Editing a minibinder against an S4 domain protein

The target, an S4 domain protein from Rhodobacterales: MSEPRLTLRLDKWLWHARFCKSRAIAHALVVEGRIRVNGQPTDKPARAVGYADVLTFMQGGRVRVVRVLDIGTRRGPAEEARLLYEDLTADTAPSAVVPEM

The starting binder, 94 residues long: DNVVGAMAKQLELPGNRFVLITVFKMQSKKDPSKIRYVATVFLFKRKDGKVEELEPVKVSEGNPDLSKLKKLSKEQKEAIKKIFKIFVEKLKAQ

Co-folded model of the target and the binder:
Amino acid sequence: MSEPRLTLRLDKWLWHARFCKSRAIAHALVVEGRIRVNGQPTDKPARAVGYADVLTFMQGGRVRVVRVLDIGTRRGPAEEARLLYEDLTADTAPSAVVPEM
Amino acid sequence: DNVVGAMAKQLELPGNRFVLITVFKMQSKKDPSKIRYVATVFLFKRKDGKVEELEPVKVSEGNPDLSKLKKLSKEQKEAIKKIFKIFVEKLKAQ
């Protein structure tokens, strides 16, 4: 049970998951201190995130809580991106129609 | 500790505000049989198409101490405590 967990930079993961249209937007969002990992604020775009981490962030006048399911290998199409996370706030808003930041 | 489960809920409030409650199921790295439940309760306000985080509260096991959320009514605080209890029971059933 000591195998290293696969991780990705927080800013890149946000881009893979299509929460941000570009790496630059994702980077800025994190530096502005608008994201929490497992409840703890971070302003480090290189913060490692991986399976089971819970991210809280602001998007389009809403706040999202998502659980990381996979880090992915690329920023793929929307159908692939939705497989990278579980939306824990889905019972208050549809998770399938979420505009990018 | 490791996060092994979580549930969240957004509660709308008057005045373009809302509360976000997230409950984390935490498992001790040293003793995997030790589980604790931690909640974060944030109060946000919407203004000019943006959200402003007002006061996060971190709580340990048991009902959250919401005294630091002075902008919430007694009834709003009780609703948050009920959600905490429900989420803990659901996370225990996993």

The site lay on target strands carrying Arg36, Val54, Thr56, Met58, Val63 and Val65, the loops at Asn38–Gly39 and Gly60–Gly61, and the tail from Leu88 onward. The binder met it with a four-stranded sheet. Ala8, Phe18, Leu20, Phe24, Phe44 and Val51 of the binder covered largely nonpolar surface, while Phe42 and Glu53 engaged target Arg36.

All structures and effects on binding described here came from computer prediction, not laboratory measurement. Each step was compared with the parent, the best design up to that point. Edited residues always belong to the binder.

Step 1 put methionine in place of Arg46 and leucine in place of Pro56, and was predicted to impair binding severely. Arg46, on the third strand, had hydrogen bonded to the backbone of target Gly61. Methionine rested against that glycine but had no donor to offer it. Leucine, like the proline before it, only grazed target Arg36. The binder shifted, and its Phe18 left target Val63. The lost hydrogen bond was a plausible cause, though neither edit was tested alone.

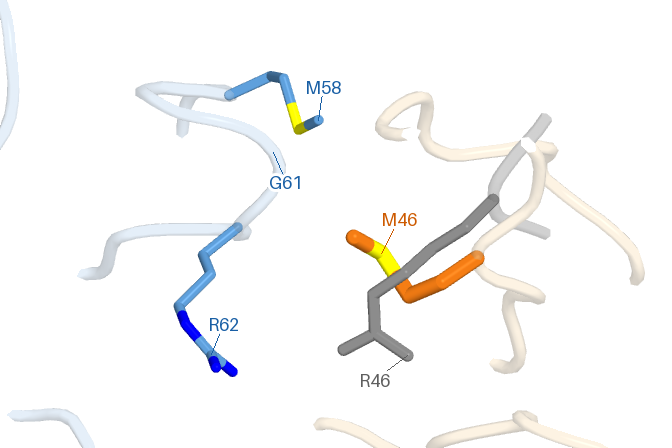
Methionine in place of Arg46 near target Met58, Gly61 and Arg62, with the old side chain gray, the new one orange and target residues blue. In every panel, a dashed line is a polar contact in that particular model; the text follows the consensus of the predictions, so the two can differ.

In step 2, glutamate in place of Val51 was expected to reduce affinity sharply. Valine, on the fourth strand, had sat against target Met58 and Gly61. Glutamate reached the same residues, but the binder moved, bringing its Leu20 onto target Val63. A carboxylate is costly to pull out of water, and this spot probably offered nothing in return.

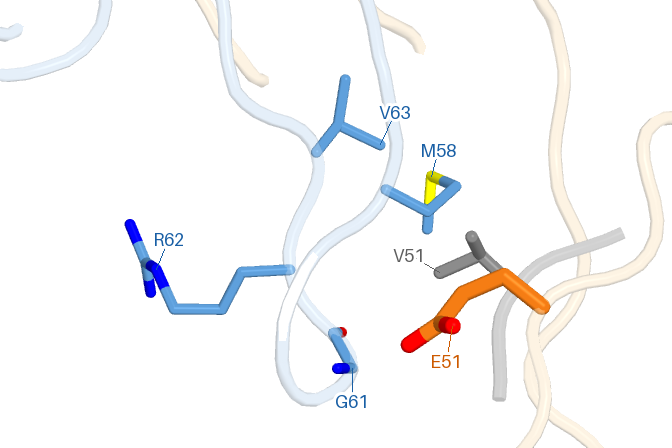
Glutamate in place of Val51, with target Met58, Gly61, Arg62 and Val63.

Step 3, asparagine in place of Thr40, was predicted to improve binding. Threonine on the third strand had hardly reached target Gly39, whereas asparagine hydrogen bonded to its backbone. Glycine leaves its backbone accessible, and the slightly longer amide side chain apparently spanned the gap. This design became the parent.

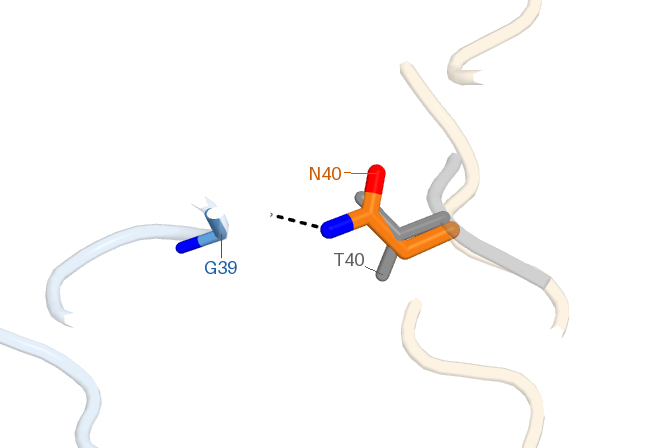
Asparagine in place of Thr40 beside target Gly39.

Glutamate in place of Lys9 and glycine in place of Arg46 made up step 4, which was expected to reduce affinity greatly. Lys9, on the first strand, had leaned on target Thr92, and glutamate now put a negative charge near target Asp91. Glycine gave up the hydrogen bond to target Gly61 and held no lasting contact. Binder Asn40 also lost its bond to target Gly39. Charge repulsion and the missing arginine could both have contributed.

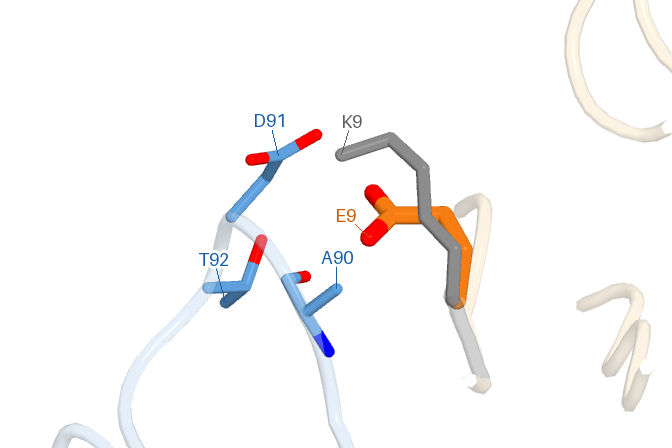
Glutamate in place of Lys9, with target Ala90, Asp91 and Thr92.

For step 5, tyrosine in place of Arg46 with aspartate in place of Glu53, the prediction was badly impaired binding. Tyrosine lay against target Met58 instead of bonding to Gly61. Aspartate formed a salt bridge with target Arg36, which Glu53 only brushed in this parent. Meanwhile binder Ala8, Lys9 and Phe18 came away from target Leu88, Thr92 and Val63, respectively. The new salt bridge evidently did not cover these losses.

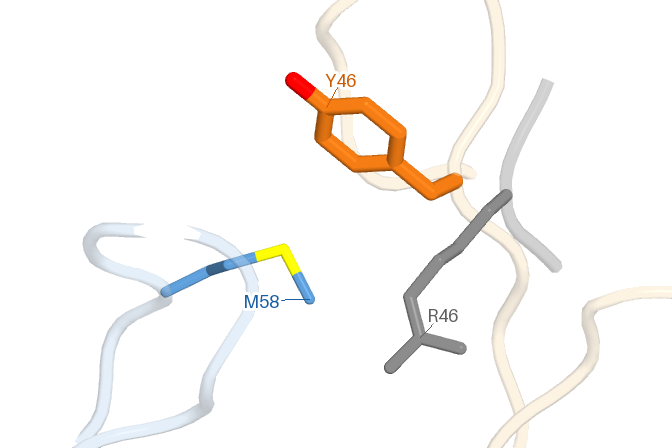
Tyrosine in place of Arg46 near target Met58, with the old binder superimposed on the new pose.

Step 6 introduced asparagine in place of Ala6 and tyrosine in place of Lys9, and a large reduction in affinity was expected. Ala6, on the first strand, had touched target Val54 and bonded through its backbone to target Arg67. Asparagine kept both partners, and tyrosine lay along target Thr92 and Ala93. Binder Val57 and Ile86 picked up target Arg36 and Val97, but binder Asn40 lost its hydrogen bond. The contacts did not readily explain so large a drop.

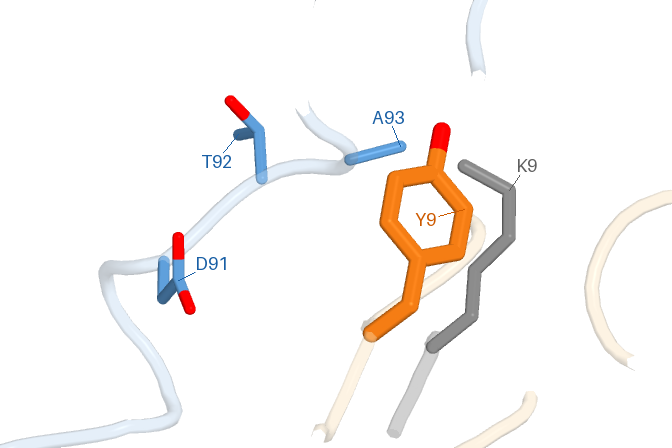
Tyrosine in place of Lys9, with target Asp91, Thr92 and Ala93.

With tyrosine in place of Phe24, step 7 was predicted to leave binding about the same. The ring, on the second strand, still covered target Asn38, Gly39 and Val54, and tyrosine added a hydrogen bond to the Gly39 backbone. Binder Lys9 slipped off target Thr92. The new bond may have done little more than replace one to water, and the parent was kept.

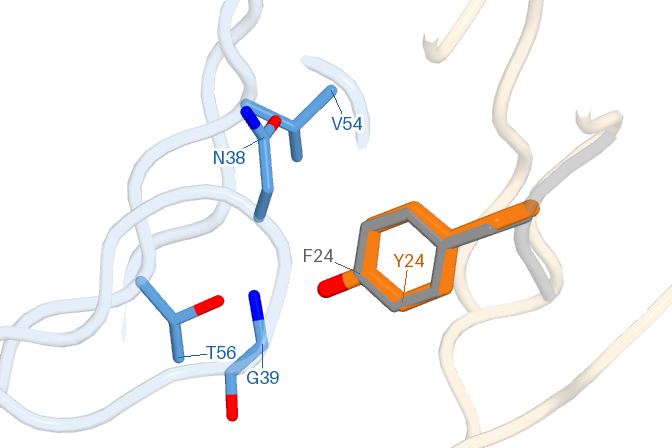
Tyrosine in place of Phe24, with target Asn38, Gly39, Val54 and Thr56.

Step 8 combined leucine in place of Phe42 with tryptophan in place of Phe44, and affinity was expected to be essentially unchanged. On the third strand, leucine took over the contact with target Arg36, and tryptophan the contacts with target Met58 and Val63. Binder Lys9 again left target Thr92. These positions seemed to tolerate some variation in shape among large hydrophobic residues, but the edits were not carried forward.

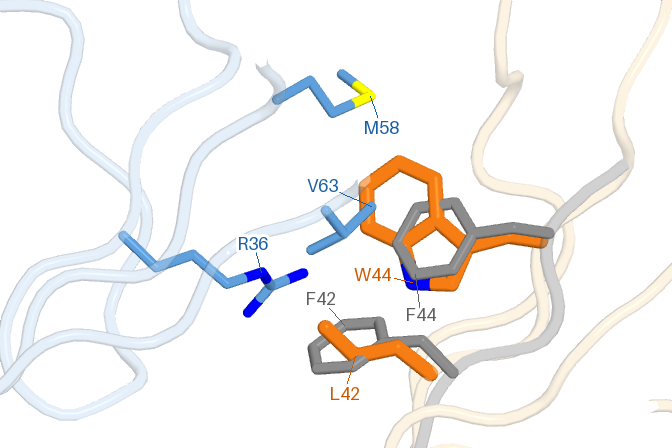
Leucine in place of Phe42 and tryptophan in place of Phe44, with target Arg36, Met58 and Val63.

Step 9, lysine in place of Ala6 and glutamine in place of Glu53, was predicted to impair binding severely. The binder could not be placed reliably, so there were no new contacts to read. In the parent, Ala6 sat close to target Val54 and Arg67, where a long, positive side chain might be both crowded and repelled. Glutamine also removed a negative charge near target Arg36.

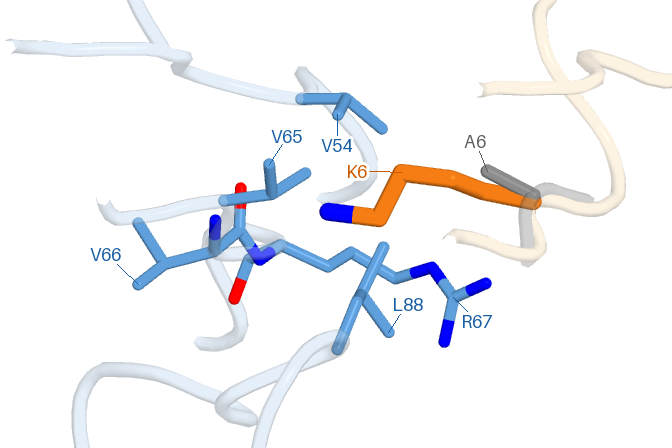
Lysine in place of Ala6, with the variant superimposed on the parent's pose near target Val54, Val65, Arg67 and Leu88.

In step 10, glycine in place of Ala6 and glutamate in place of Leu20 were expected to reduce affinity drastically. Again no dependable binding arrangement emerged. Leu20, on the second strand, had rested on target Val65, a poor neighbor for a charge. Glycine removed the methyl group at target Val54 and may have loosened the first strand.

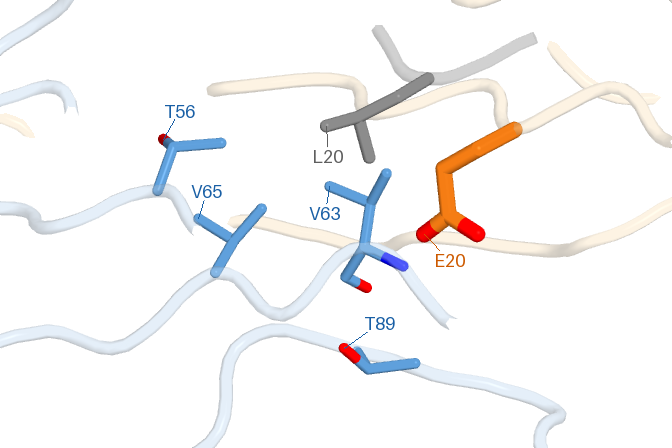
Glutamate in place of Leu20, with target Thr56, Val63, Val65 and Thr89.

Step 11 brought threonine in place of Phe24 and asparagines in place of Gly49 and Lys50. It was predicted to impair binding. Threonine still touched target Val54 but no longer covered Asn38 and Gly39. Asn49, in a loop, preserved the backbone hydrogen bond to target Gly61, and Asn50 bonded to target Arg34, where lysine had only skimmed Gly60 and Gly61. Binder Gln10, Thr22 and Val57 gained contacts, while Lys9 and Asn40 lost theirs. Since tyrosine had been tolerated at position 24, losing the ring was a reasonable suspect.

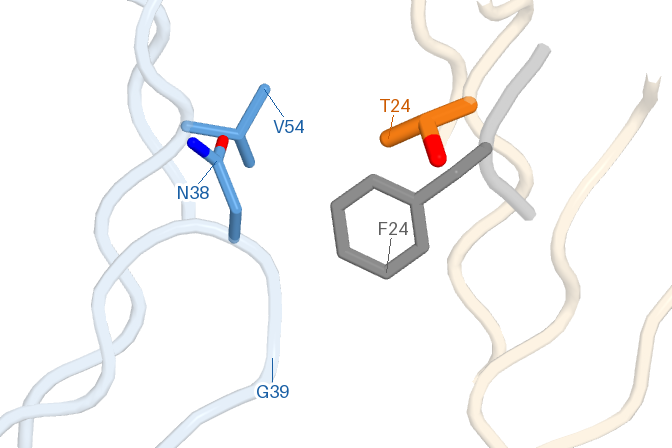
Threonine in place of Phe24, with target Asn38, Gly39 and Val54.

Glutamine in place of Lys9, asparagine in place of Gly49 and arginine in place of Val51 formed step 12, for which affinity was expected to be greatly reduced. The binder's position was too uncertain to assign contacts. In the parent, Val51 lay against target Gly61 and Arg62, so arginine may have brought excess bulk and a like charge there. The other edits could have shared the blame.

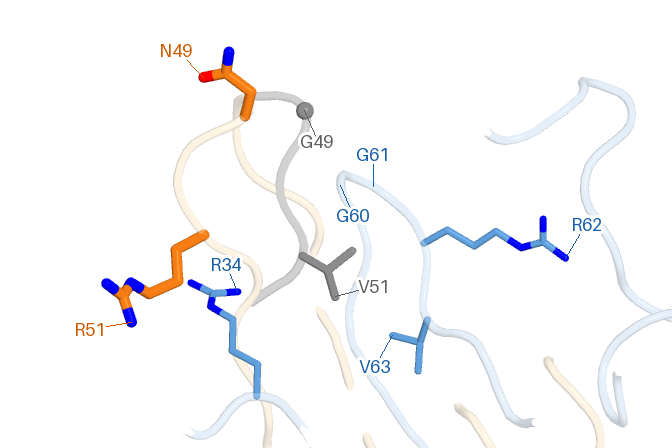
Arginine in place of Val51 and asparagine in place of Gly49, with the variant superimposed on the parent's pose near target Arg34, Gly61 and Arg62.

Step 13 placed methionine in place of Leu20, arginine in place of Lys50 and proline in place of Val51, and binding was predicted to be impaired. Methionine reached beyond target Val65 to Val63 and Thr89, arginine found no stable partner, and proline lay against target Met58, Gly61 and Val63. However, the binder shifted, and its Gly49 lost the backbone bond to target Gly61. Proline lacks an amide hydrogen and fits strands poorly, so it may have distorted this edge of the sheet.

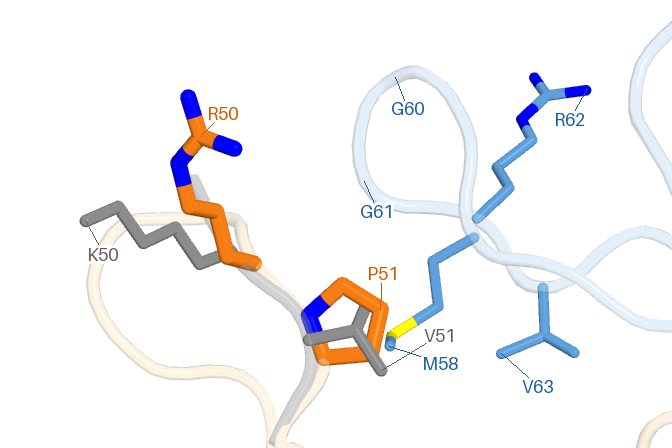
Proline in place of Val51 and arginine in place of Lys50, with target Met58, Gly60, Gly61, Arg62 and Val63.

Step 14, with arginine in place of Phe18, valine in place of Thr22 and methionine in place of Lys58, was expected to enhance affinity. On the second strand, valine settled against target Val65, which threonine had scarcely touched. Arginine gave up the contact with target Val63, and binder position 58 had no persistent partner before or after. Binder Leu20, Phe42 and Glu53 gained target Val63, Thr56 and Met58, respectively, while binder Phe44 left target Met58. Exchanging a hydroxyl for a methyl beside a valine was chemically sensible, but its share was not isolated. All three edits passed into the new parent.

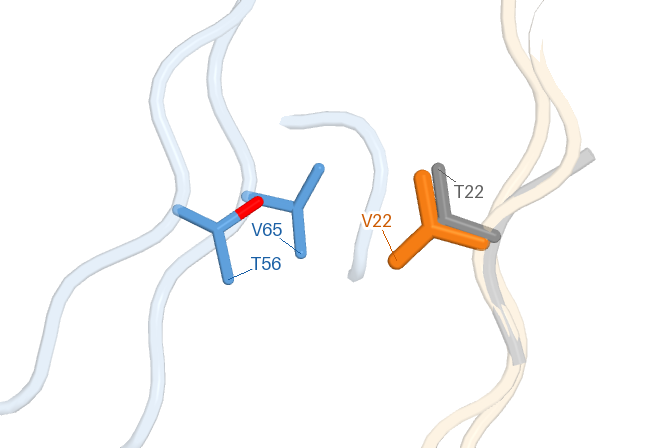
Valine in place of Thr22, with target Thr56 and Val65.

Asparagine in place of Val51, step 15, was predicted to impair binding. In this parent, valine nestled among target Met58, Gly61, Arg62 and Val63, and its backbone bonded to target Arg34. Asparagine kept Met58 and hydrogen bonded to the Gly61 backbone, but lost the rest. Binder Gly49 lost its own bond to that glycine, and binder Phe44 displaced Glu53 as a contact of target Met58. As with glutamate, a polar group seemed a poor substitute for a compact, strand-favoring hydrophobe.

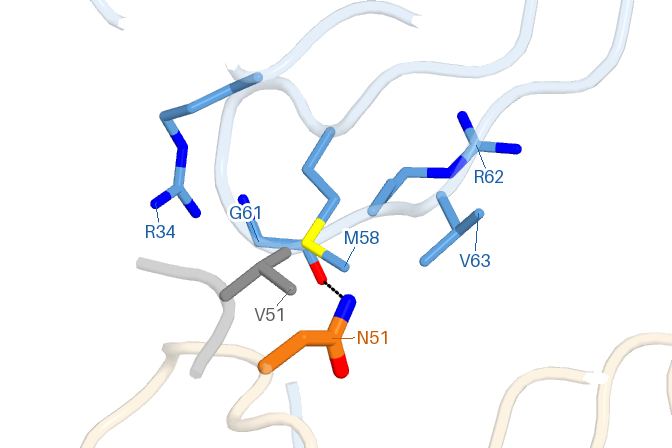
Asparagine in place of Val51, with target Arg34, Met58, Gly61, Arg62 and Val63.

Step 16 joined serine in place of Val3, isoleucine in place of Gln10 and glutamine in place of Phe42, and reduced affinity was expected. Serine only brushed target Asn38, on which valine had rested. Glutamine kept target Arg36 but lost Thr56 and Met58. Isoleucine gained target Thr89 and binder Phe44 regained target Met58, yet binder Ala6, Leu20 and Val51 each lost some packing. Thinner hydrophobic cover probably outweighed the gains.

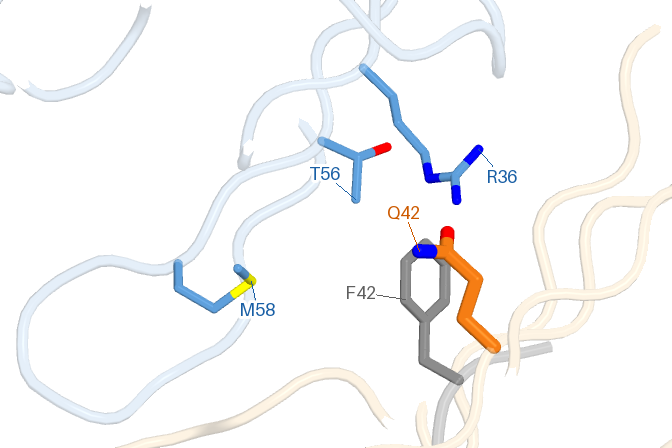
Glutamine in place of Phe42, with target Arg36, Thr56 and Met58.

In step 17, phenylalanine in place of Arg18 and serine in place of Pro56 were predicted to improve binding. The restored ring returned to target Val63. Serine, on the fourth strand, hydrogen bonded to target Arg36, where proline had made no lasting contact. As the binder shifted, its Glu53 traded target Met58 for a salt bridge with Arg36, its Phe44 regained target Met58, and its Val51 formed a backbone bond with target Gly60. Binder Ala6 left target Val54, and binder Asn40 lost its bond to target Gly39. Either edit or both could have driven the gain, and both were kept.

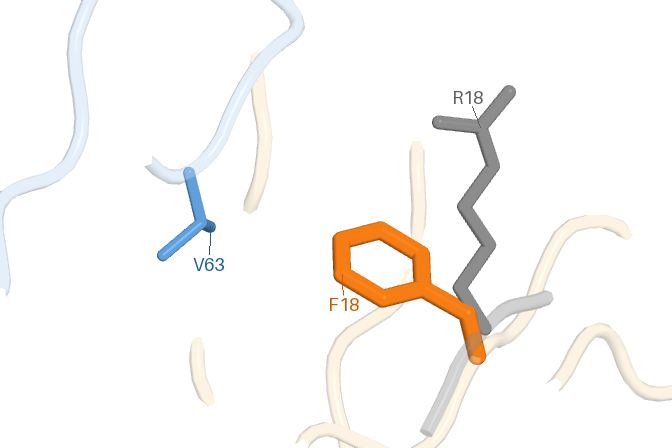
Phenylalanine in place of Arg18 beside target Val63.

That design was the best overall, with a confidently modelled interface and binding predicted to be greatly improved over the start. It carried Val22, Asn40, Ser56 and Met58 as its edits.

Its sequence: DNVVGAMAKQLELPGNRFVLIVVFKMQSKKDPSKIRYVANVFLFKRKDGKVEELESVMVSEGNPDLSKLKKLSKEQKEAIKKIFKIFVEKLKAQ

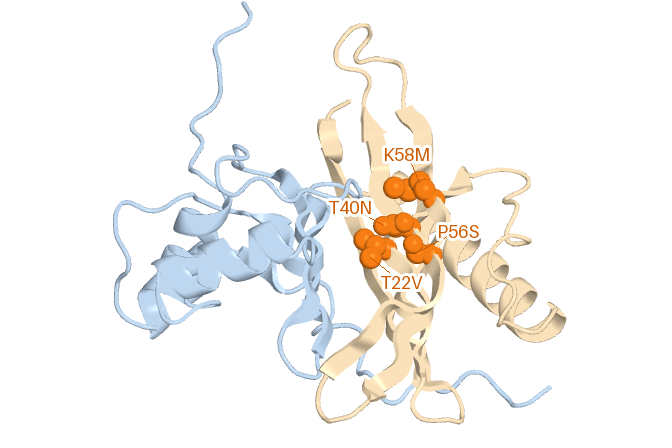
The final complex, with the target pale blue, the binder pale orange and side chains that differ from the start as orange spheres.

Taken together, the predictions favored a hydrophobic sheet face over target Val54, Met58, Val63 and Val65. Binder Ala8, Leu20 and Val22 covered Val65, Phe18 and Phe44 covered Val63, and large hydrophobes suited positions 42 and 44. An aromatic ring at 24 spanned target Asn38, Gly39 and Val54. In the final model, binder Leu11, Leu13, Gln76 and Ala79 also gathered around Val98 in the target's tail, though none was edited.

Around that core, the predictions favored polar partners for target Arg36, supplied by binder Glu53 and Ser56, and backbone pairing of binder Gly49 and Val51 with the target's Gly60–Gly61 loop. Asparagine at 40 helped when introduced, although its hydrogen bond did not persist. Valine at 51 had the clearest support, since both single replacements were predicted to impair binding. Designs replacing Ala6, Lys9 or Arg46 all fared much worse, though always with other edits present. The predictions argued against charged or polar side chains at 51, a charge at 20, an acid near target Asp91, and giving up hydrophobic cover for an extra hydrogen bond.